Researcher: The binder covers a patch of strands and flanking loops on a peptidyl-prolyl cis-trans isomerase from Adhaeribacter.

The target sequence is MAKWIGNIFFCLWLALSAAYAQTDTTVTASGIKYVILQQGTGAKPTKNAQVRVNFTGKFKDGHIFDTSALDKKPLKVRLGRGEIIPAWEEILSLMQTGTKLIMVVPAQLGYGDKGLLSDEDGYTVPPGSDLIFEIELVDIKK

The starting design, a 63-residue minibinder, is SAEEELFQLAAEMGIQPNVLELVYIEPRMEQIAEENGGMSEEELYEAAVEELLEYLREERAAQ

Backbone model:
């Protein structure tokens, strides 16, 4: 179980809790549940925007299946082209640039009943997997 | 209580209460329910809280 919870977050949480009103969990009509961790102030992406995001994706048991941290740079993402899972299409369209949130994604808005096959054997993401993403909208490319 | 200690320990680690519930407690309750038929929601919650508390205690002690 690889989770980053450190002493720095302990101190910052206490200070941030005093300074920021804690956001409630929001549930979208499609079934995404999310909590905004940091509200950005920039623009929202347009329909076909190219954006850069930082993210970590994990299963409900905490195992990470993918993260932009391995590349040490944000992932480039194109909206509106069917290249990303439906939950990402929806959530990124709702985020102002600079927003970081954590969300729980039902399987039908992720990789569905098909899952994501690995190159060797088995699945990178098993069929029917609900997913948890921490995602930050870093910027919008024109 | 275990619940109070869990939320306090999570707070010390920078985990907001609603994140603790959404990301840690609820998913663990769902896993326990899949493994054990017949448990009430209250029993699932208590089990999830106890497991997470032990996990976080071990994480803190390892620092």
């Amino acid at each position: 179980m690889a989770k980053w919870i450190g002493n720095i977050f302990f101190c910052l949480w206490l200070a941030l809790s005093a300074a920021y009103a804690q956001t409630d969990t929001t549930v979208t009509a499609s079934g995404i549940k999310y909590v905004i961790l940091q509200q950005g102030t920039g623009a929202k992406p347009t329909k076909n925007a190219q954006v850069r995001v930082n993210f970590t994706g994990k299963f409900k048991d905490g195992h990470i299946f993918d993260t932009s941290a391995l590349d040490k740079k944000p992932l480039k993402v194109r909206l509106g082209r069917g290249e990303i899972i439906p939950a990402w299409e929806e959530i990124l369209s709702l985020m102002q640039t600079g927003t970081k949130l954590i969300m729980v994604v039902p399987a039908q808005l992720g990789y569905g009943d098909k899952g994501l096959l690995s190159d060797e054997d088995g699945y990178t993401v098993p069929p029917g997997s609900d997913l948890i993403f921490e995602i930050e909208l870093v910027d919008i490319k024109k | 209580s275990a619940e109070e200690e869990l939320f306090q320990l999570a707070a010390e680690m920078g985990i907001q209460p609603n994140v603790l519930e959404l990301v840690y407690i609820e998913p663990r309750m769902e896993q326990i329910a899949e493994e054990n038929g017949g448990m009430s929601e209250e029993e699932l919650y208590e089990a999830a809280v106890e497991e997470l508390l032990e996990y976080l205690r071990e994480e803190r002690a390892a620092q």

How do they meet?

Modeller: Every structure and binding effect here is computed rather than measured. The binder mainly uses helix 2, whose Val19, Leu22 and Val23 cover strand residues including the target's Val35, Ile102, Val104 and Ile132. At one end, binder Asn18 hydrogen-bonds to the target. At the other, binder Pro27, Glu30 and Gln31 meet the target loop carrying Lys60 and Asp61.

Researcher: Suppose someone swaps in E30D. Is that an upgrade for binding?

Modeller: No, the prediction is more of a wash. Binder Glu30 forms a salt bridge with target Lys60 but lies near the like-charged target Asp130. As the binder repositions, the shorter aspartate keeps the bridge, losing both that proximity and the packing against Lys60. These effects may cancel, and Glu30 stays.

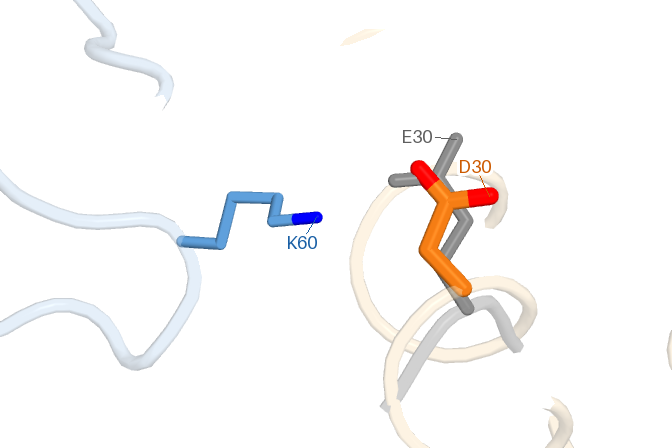
E30D beside target Lys60, with the old side chain gray, the new one orange and target residues blue. Throughout, dashed lines are the polar contacts of just the one model drawn; the discussion ignores those that don't recur across predictions.

Researcher: Would the Y24E variant bind weaker than the running best, or stronger?

Modeller: Probably neither; they are modelled as roughly equal. On helix 2, Tyr24 only grazes target Lys58. Glutamate instead meets target Phe10 in an altered pose, while binder Gln31 and Glu34 pick up target Lys60. With no net gain, the substitution is dropped.

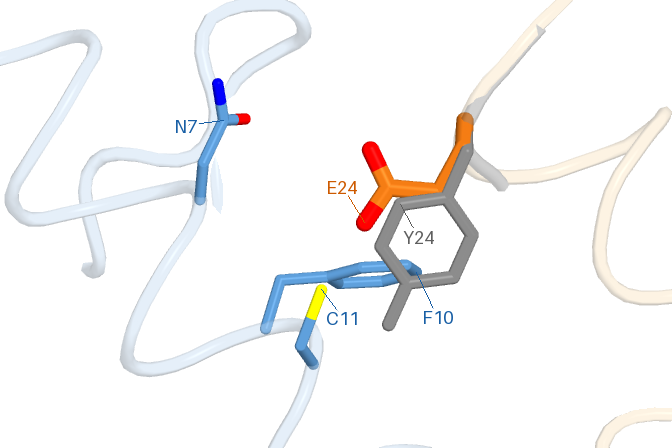
Y24E with target Asn7, Phe10 and Cys11, the old binder overlaid on the new pose.

Researcher: Is M13Q a stronger or weaker binder than the running best?

Modeller: Neither, it is predicted to be about on par. The binder settles differently, but neither side chain at this helix 1 position holds a lasting target contact. Met13 remains.

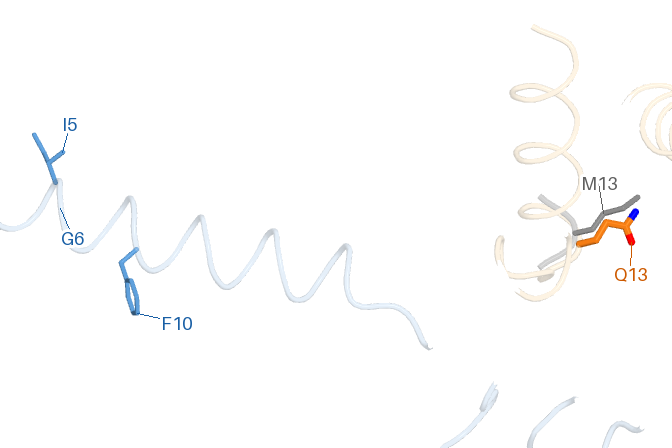
M13Q with target Ile5, Gly6 and Phe10.

Researcher: Does E12F outperform the running best at binding?

Modeller: No, it is expected to underperform. Glu12, on helix 1, has no consistent target partner, yet with phenylalanine the binder cannot be placed reliably. The contacts do not explain the loss.

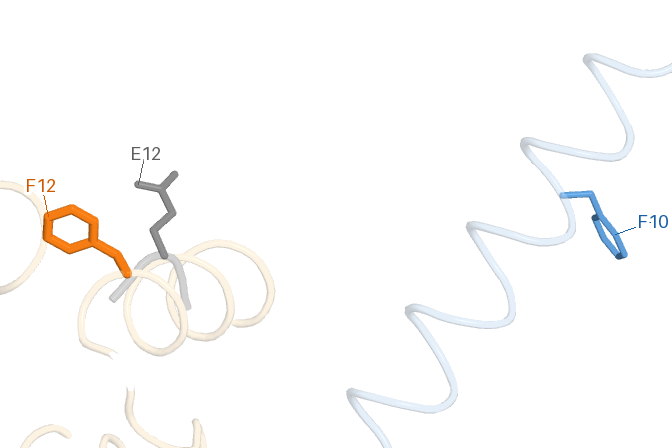
E12F with target Phe10.

Researcher: Does L22Y compromise recognition of the target?

Modeller: Yes, predicted recognition is severely compromised. Binder Leu22 nestles among target Thr25, Lys33, Tyr34 and Val104, whereas the tyrosine variant has no dependable placement. A long, rigid ring with a polar tip probably fits this site poorly.

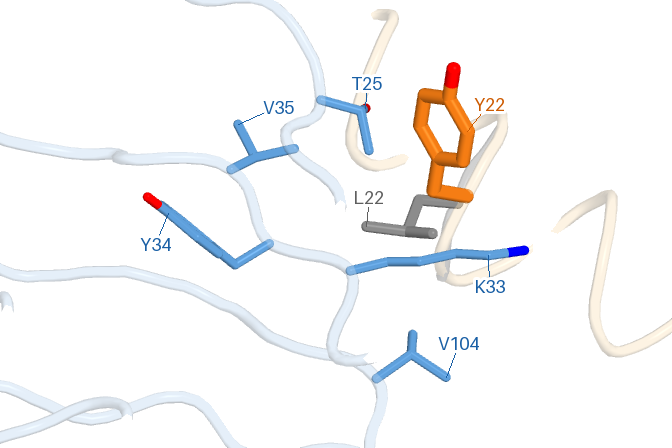
L22Y overlaid on the earlier pose, with target Thr25, Lys33, Tyr34, Val35 and Val104.

Researcher: Is the Q63S variant a stronger binder?

Modeller: No, it is computed to bind about as well. The binder's last residue does not engage the target steadily as either glutamine or serine, and Gln63 stays.

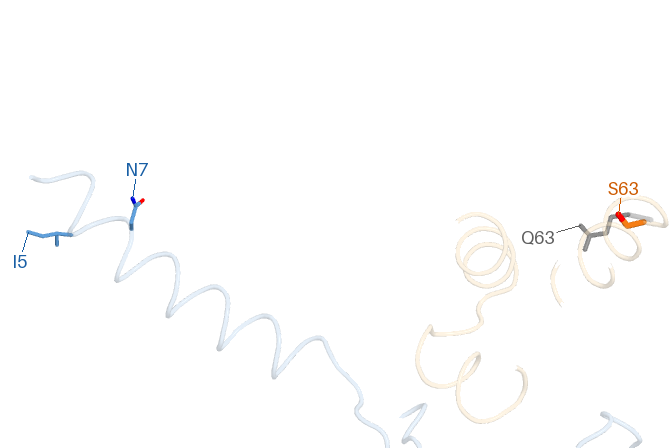
Q63S with target Ile5 and Asn7.

Researcher: Suppose N18Y goes in. Is that an upgrade?

Modeller: No, a large predicted downgrade. Binder Asn18 hydrogen-bonds to target Gln22 and the backbone of Thr23, and rests against Val35. With tyrosine, the binding arrangement becomes uncertain. The bulky ring presumably cannot reproduce the small amide's close polar contacts.

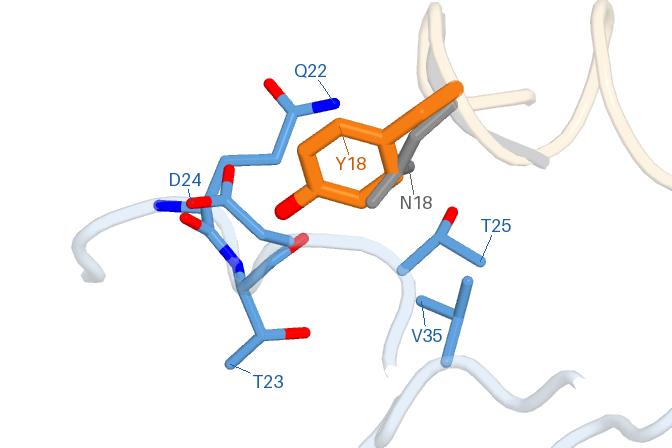
N18Y overlaid on the earlier pose, with target Gln22, Thr23 and Val35.

Researcher: Would V23L bind weaker than the running best, or stronger?

Modeller: Much weaker, by prediction. Binder Val23 sits against target Ile102 and Ile132, and leucine leaves no well-defined pose. Both are hydrophobic, so the likely problem is size or shape.

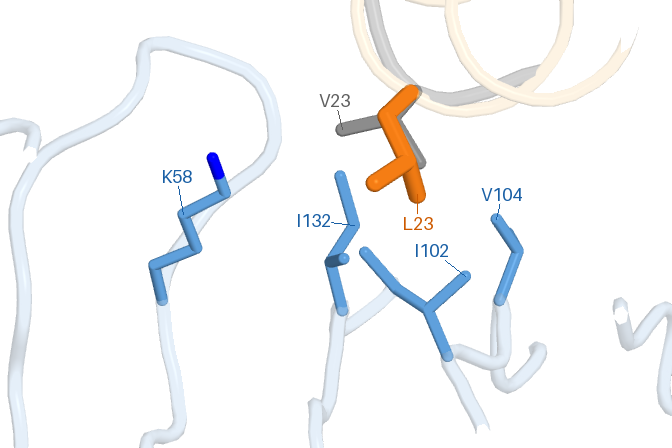
V23L overlaid on the earlier pose, with target Lys58, Ile102, Val104 and Ile132.

Researcher: Is V23M stronger or weaker than the running best?

Modeller: Far weaker, as modelled. Methionine is more flexible than leucine, yet it too gives no trustworthy arrangement over the two target isoleucines. Together, these variants suggest that the site suits valine's compact, branched shape.

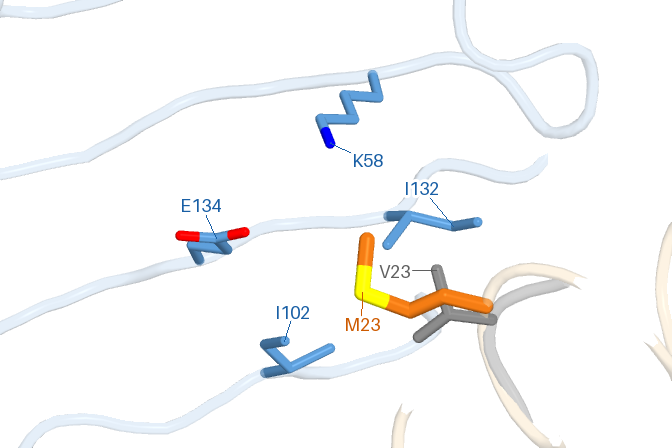
V23M with target Lys58, Ile102, Ile132 and Glu134.

Researcher: Does E51R outperform the running best, still the starting design?

Modeller: Yes, it is predicted to outperform, and it becomes the running best. Neither residue at this helix 3 position keeps contact with the target. The binder moves, however, and its Arg28 gains a hydrogen bond to the backbone of target Lys60 and leans on Asp61. The charge reversal appears to act indirectly.

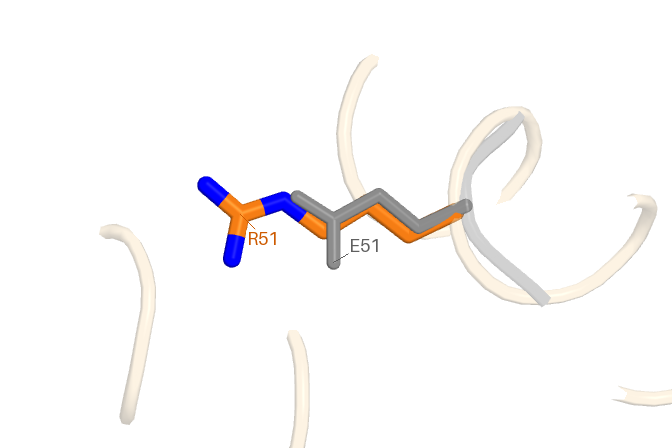
E51R, the old binder overlaid on the new pose, with no target residue near enough to draw.

Researcher: Does R28M compromise recognition?

Modeller: No, modelled recognition is essentially unaffected. Arg28, on helix 2, hydrogen-bonds to the backbone of target Lys60 and Asp61. Methionine loses those bonds but still lies against Asp61, suggesting that packing is sufficient here. Arg28 is retained.

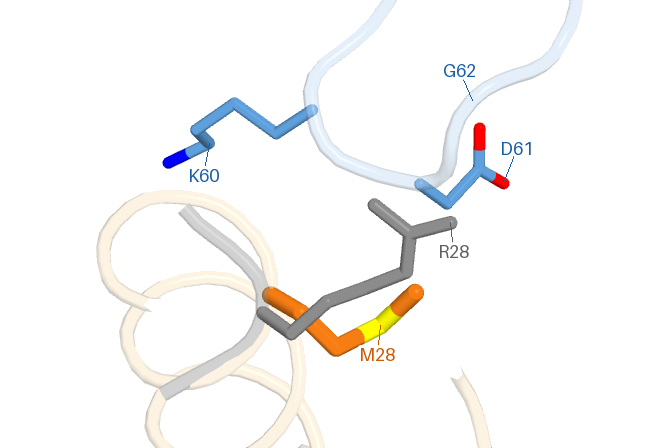
R28M with target Lys60, Asp61 and Gly62.

Researcher: Is the E4R variant a stronger binder?

Modeller: No, it is expected to bind about as well. This helix 1 position has no persistent target contact with either charge, and Glu4 stays.

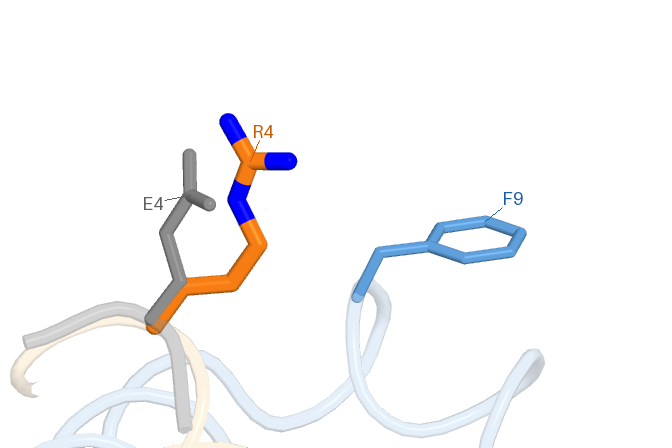
E4R with target Phe9.

Researcher: Suppose someone swaps in L52S. Is that an upgrade?

Modeller: Yes, a predicted upgrade, carried forward alongside E51R. Neither leucine nor the small, polar serine engages the target from this helix 3 position. Elsewhere, binder Glu59 gains a salt bridge with target Lys58, while binder Arg28 loses its bond to the target's Lys60 backbone. Helix 3 may settle differently, but that is an inference.

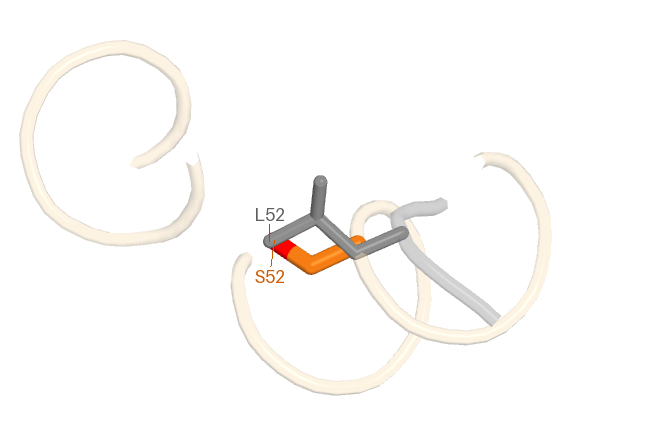
L52S, with no target residue near enough to draw.

Researcher: Would Q31L bind weaker than the running best, or stronger?

Modeller: Much stronger, by prediction, making it the new running best. On helix 2, both Gln31 and its replacement lie against target Lys60 and Asp61. The partners are unchanged, so the gain may come from a better fit. Charged residues have hydrocarbon portions too, and leucine could cover them without burying a polar amide.

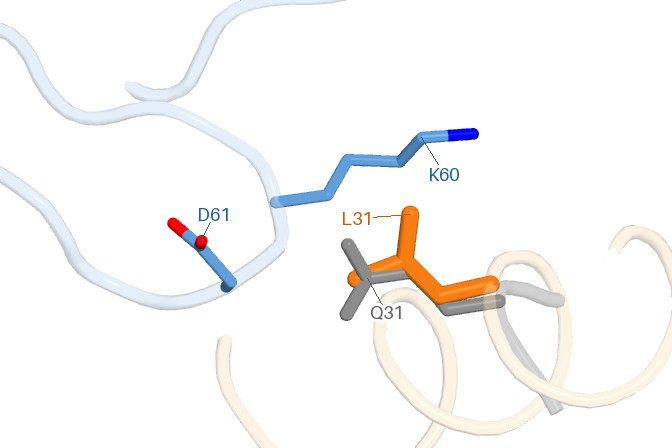
Q31L with target Lys60 and Asp61.

Researcher: On this running best, does L22Y compromise recognition?

Modeller: Yes, computed recognition is compromised. Binder Leu22 touches target Thr25, Lys33 and Val104, and tyrosine keeps only Thr25. A new salt bridge between binder Glu26 and target Lys33 apparently cannot replace the lost packing, so Leu22 stays.

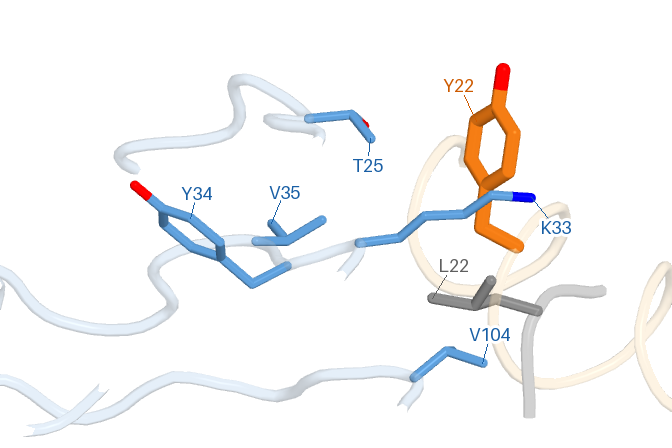
L22Y with target Thr25, Lys33, Tyr34, Val35 and Val104.

Researcher: Does V19Y outperform the running best?

Modeller: No, it is predicted to underperform by a wide margin. Binder Val19 covers target Val35 and Ile102. Tyrosine keeps Ile102 but trades Val35 for Leu37. Although binder Leu22 gains target Tyr34 and binder Glu26 pairs with target Lys33, the ring probably disturbs how helix 2 sits on the strands.

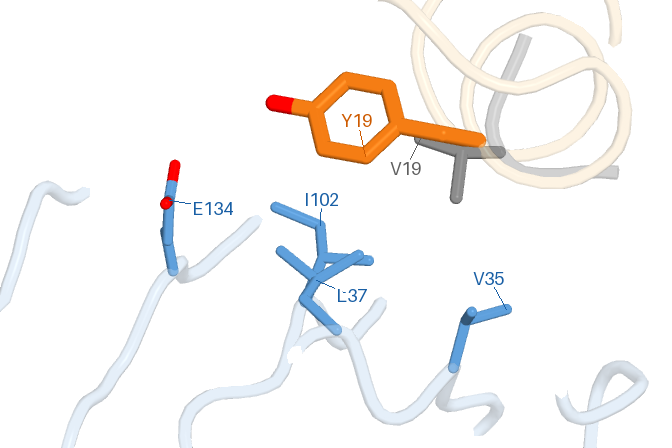
V19Y with target Val35, Leu37, Ile102 and Glu134.

Researcher: Does E34Q compromise recognition of the target?

Modeller: No, predicted recognition is about the same. Glu34, on helix 2, forms a salt bridge with target Lys60, which neutral glutamine merely brushes. The bridge seems dispensable, perhaps because binder Glu30 also pairs with that lysine. Glu34 remains.

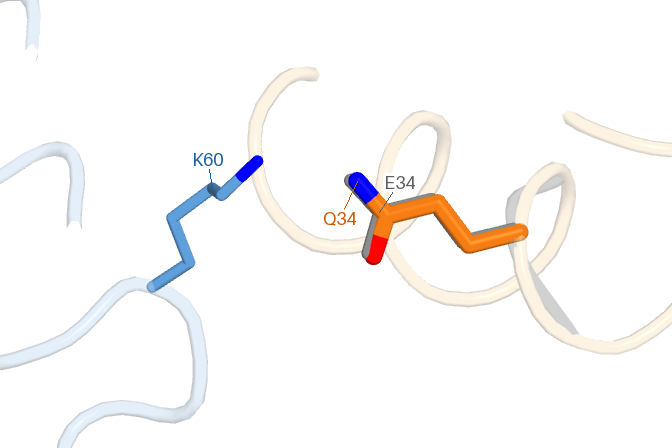
E34Q with target Lys60.

Researcher: Is the R28G variant a stronger binder?

Modeller: No, it is modelled as weaker. Binder Arg28 rests on target Asp61 and hydrogen-bonds to its backbone, and glycine does neither. Since methionine is tolerated in an earlier background, the likelier costs are lost packing and glycine's tendency to loosen a helix.

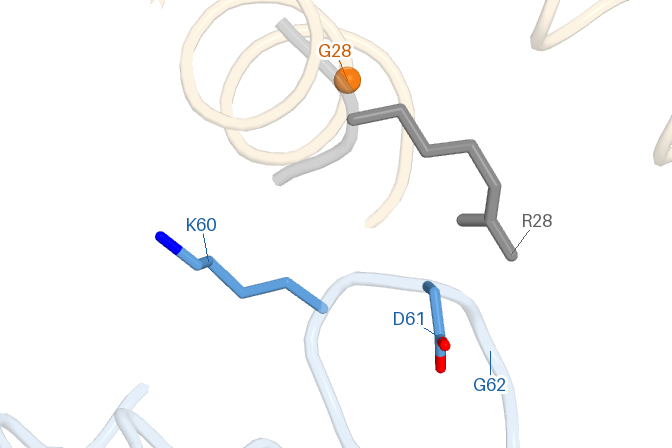
R28G with target Lys60, Asp61 and Gly62.

Researcher: Which design is best overall?

Modeller: Q31L/E51R/L52S, which is predicted to bind far better than the start and has a confidently modelled interface.

Its sequence is SAEEELFQLAAEMGIQPNVLELVYIEPRMELIAEENGGMSEEELYEAAVERSLEYLREERAAQ

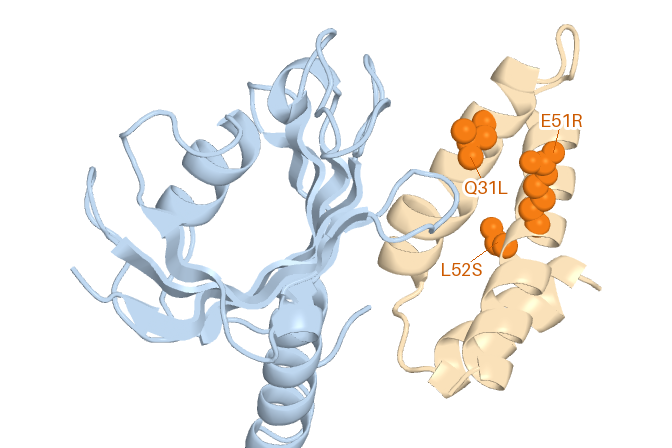
The final complex, with the target pale blue, the binder pale orange and the Q31L/E51R/L52S side chains as orange spheres.

Researcher: What does this target want from a binder?

Modeller: The predictions favor a helix that lays modest aliphatic side chains across the strands: binder Val19 on target Val35 and Ile102, binder Leu22 among target Thr25, Lys33 and Val104, and binder Val23 on target Ile102 and Ile132. Beside them, the small polar Asn18 bonds to the target's Thr23 backbone.

At the target's Lys60 and Asp61, they favor leucine at binder position 31 and a long side chain, arginine or methionine, at 28. Either acidic residue serves at 30, while the charge at 34 appears optional. On helix 3, Tyr55 bonds to the backbone of target Gly62, though no variant tests it, and Arg51 and Ser52 seem to help indirectly.

The predictions argue against tyrosine at binder positions 18, 19 or 22, longer side chains at 23, glycine at 28 and phenylalanine at 12.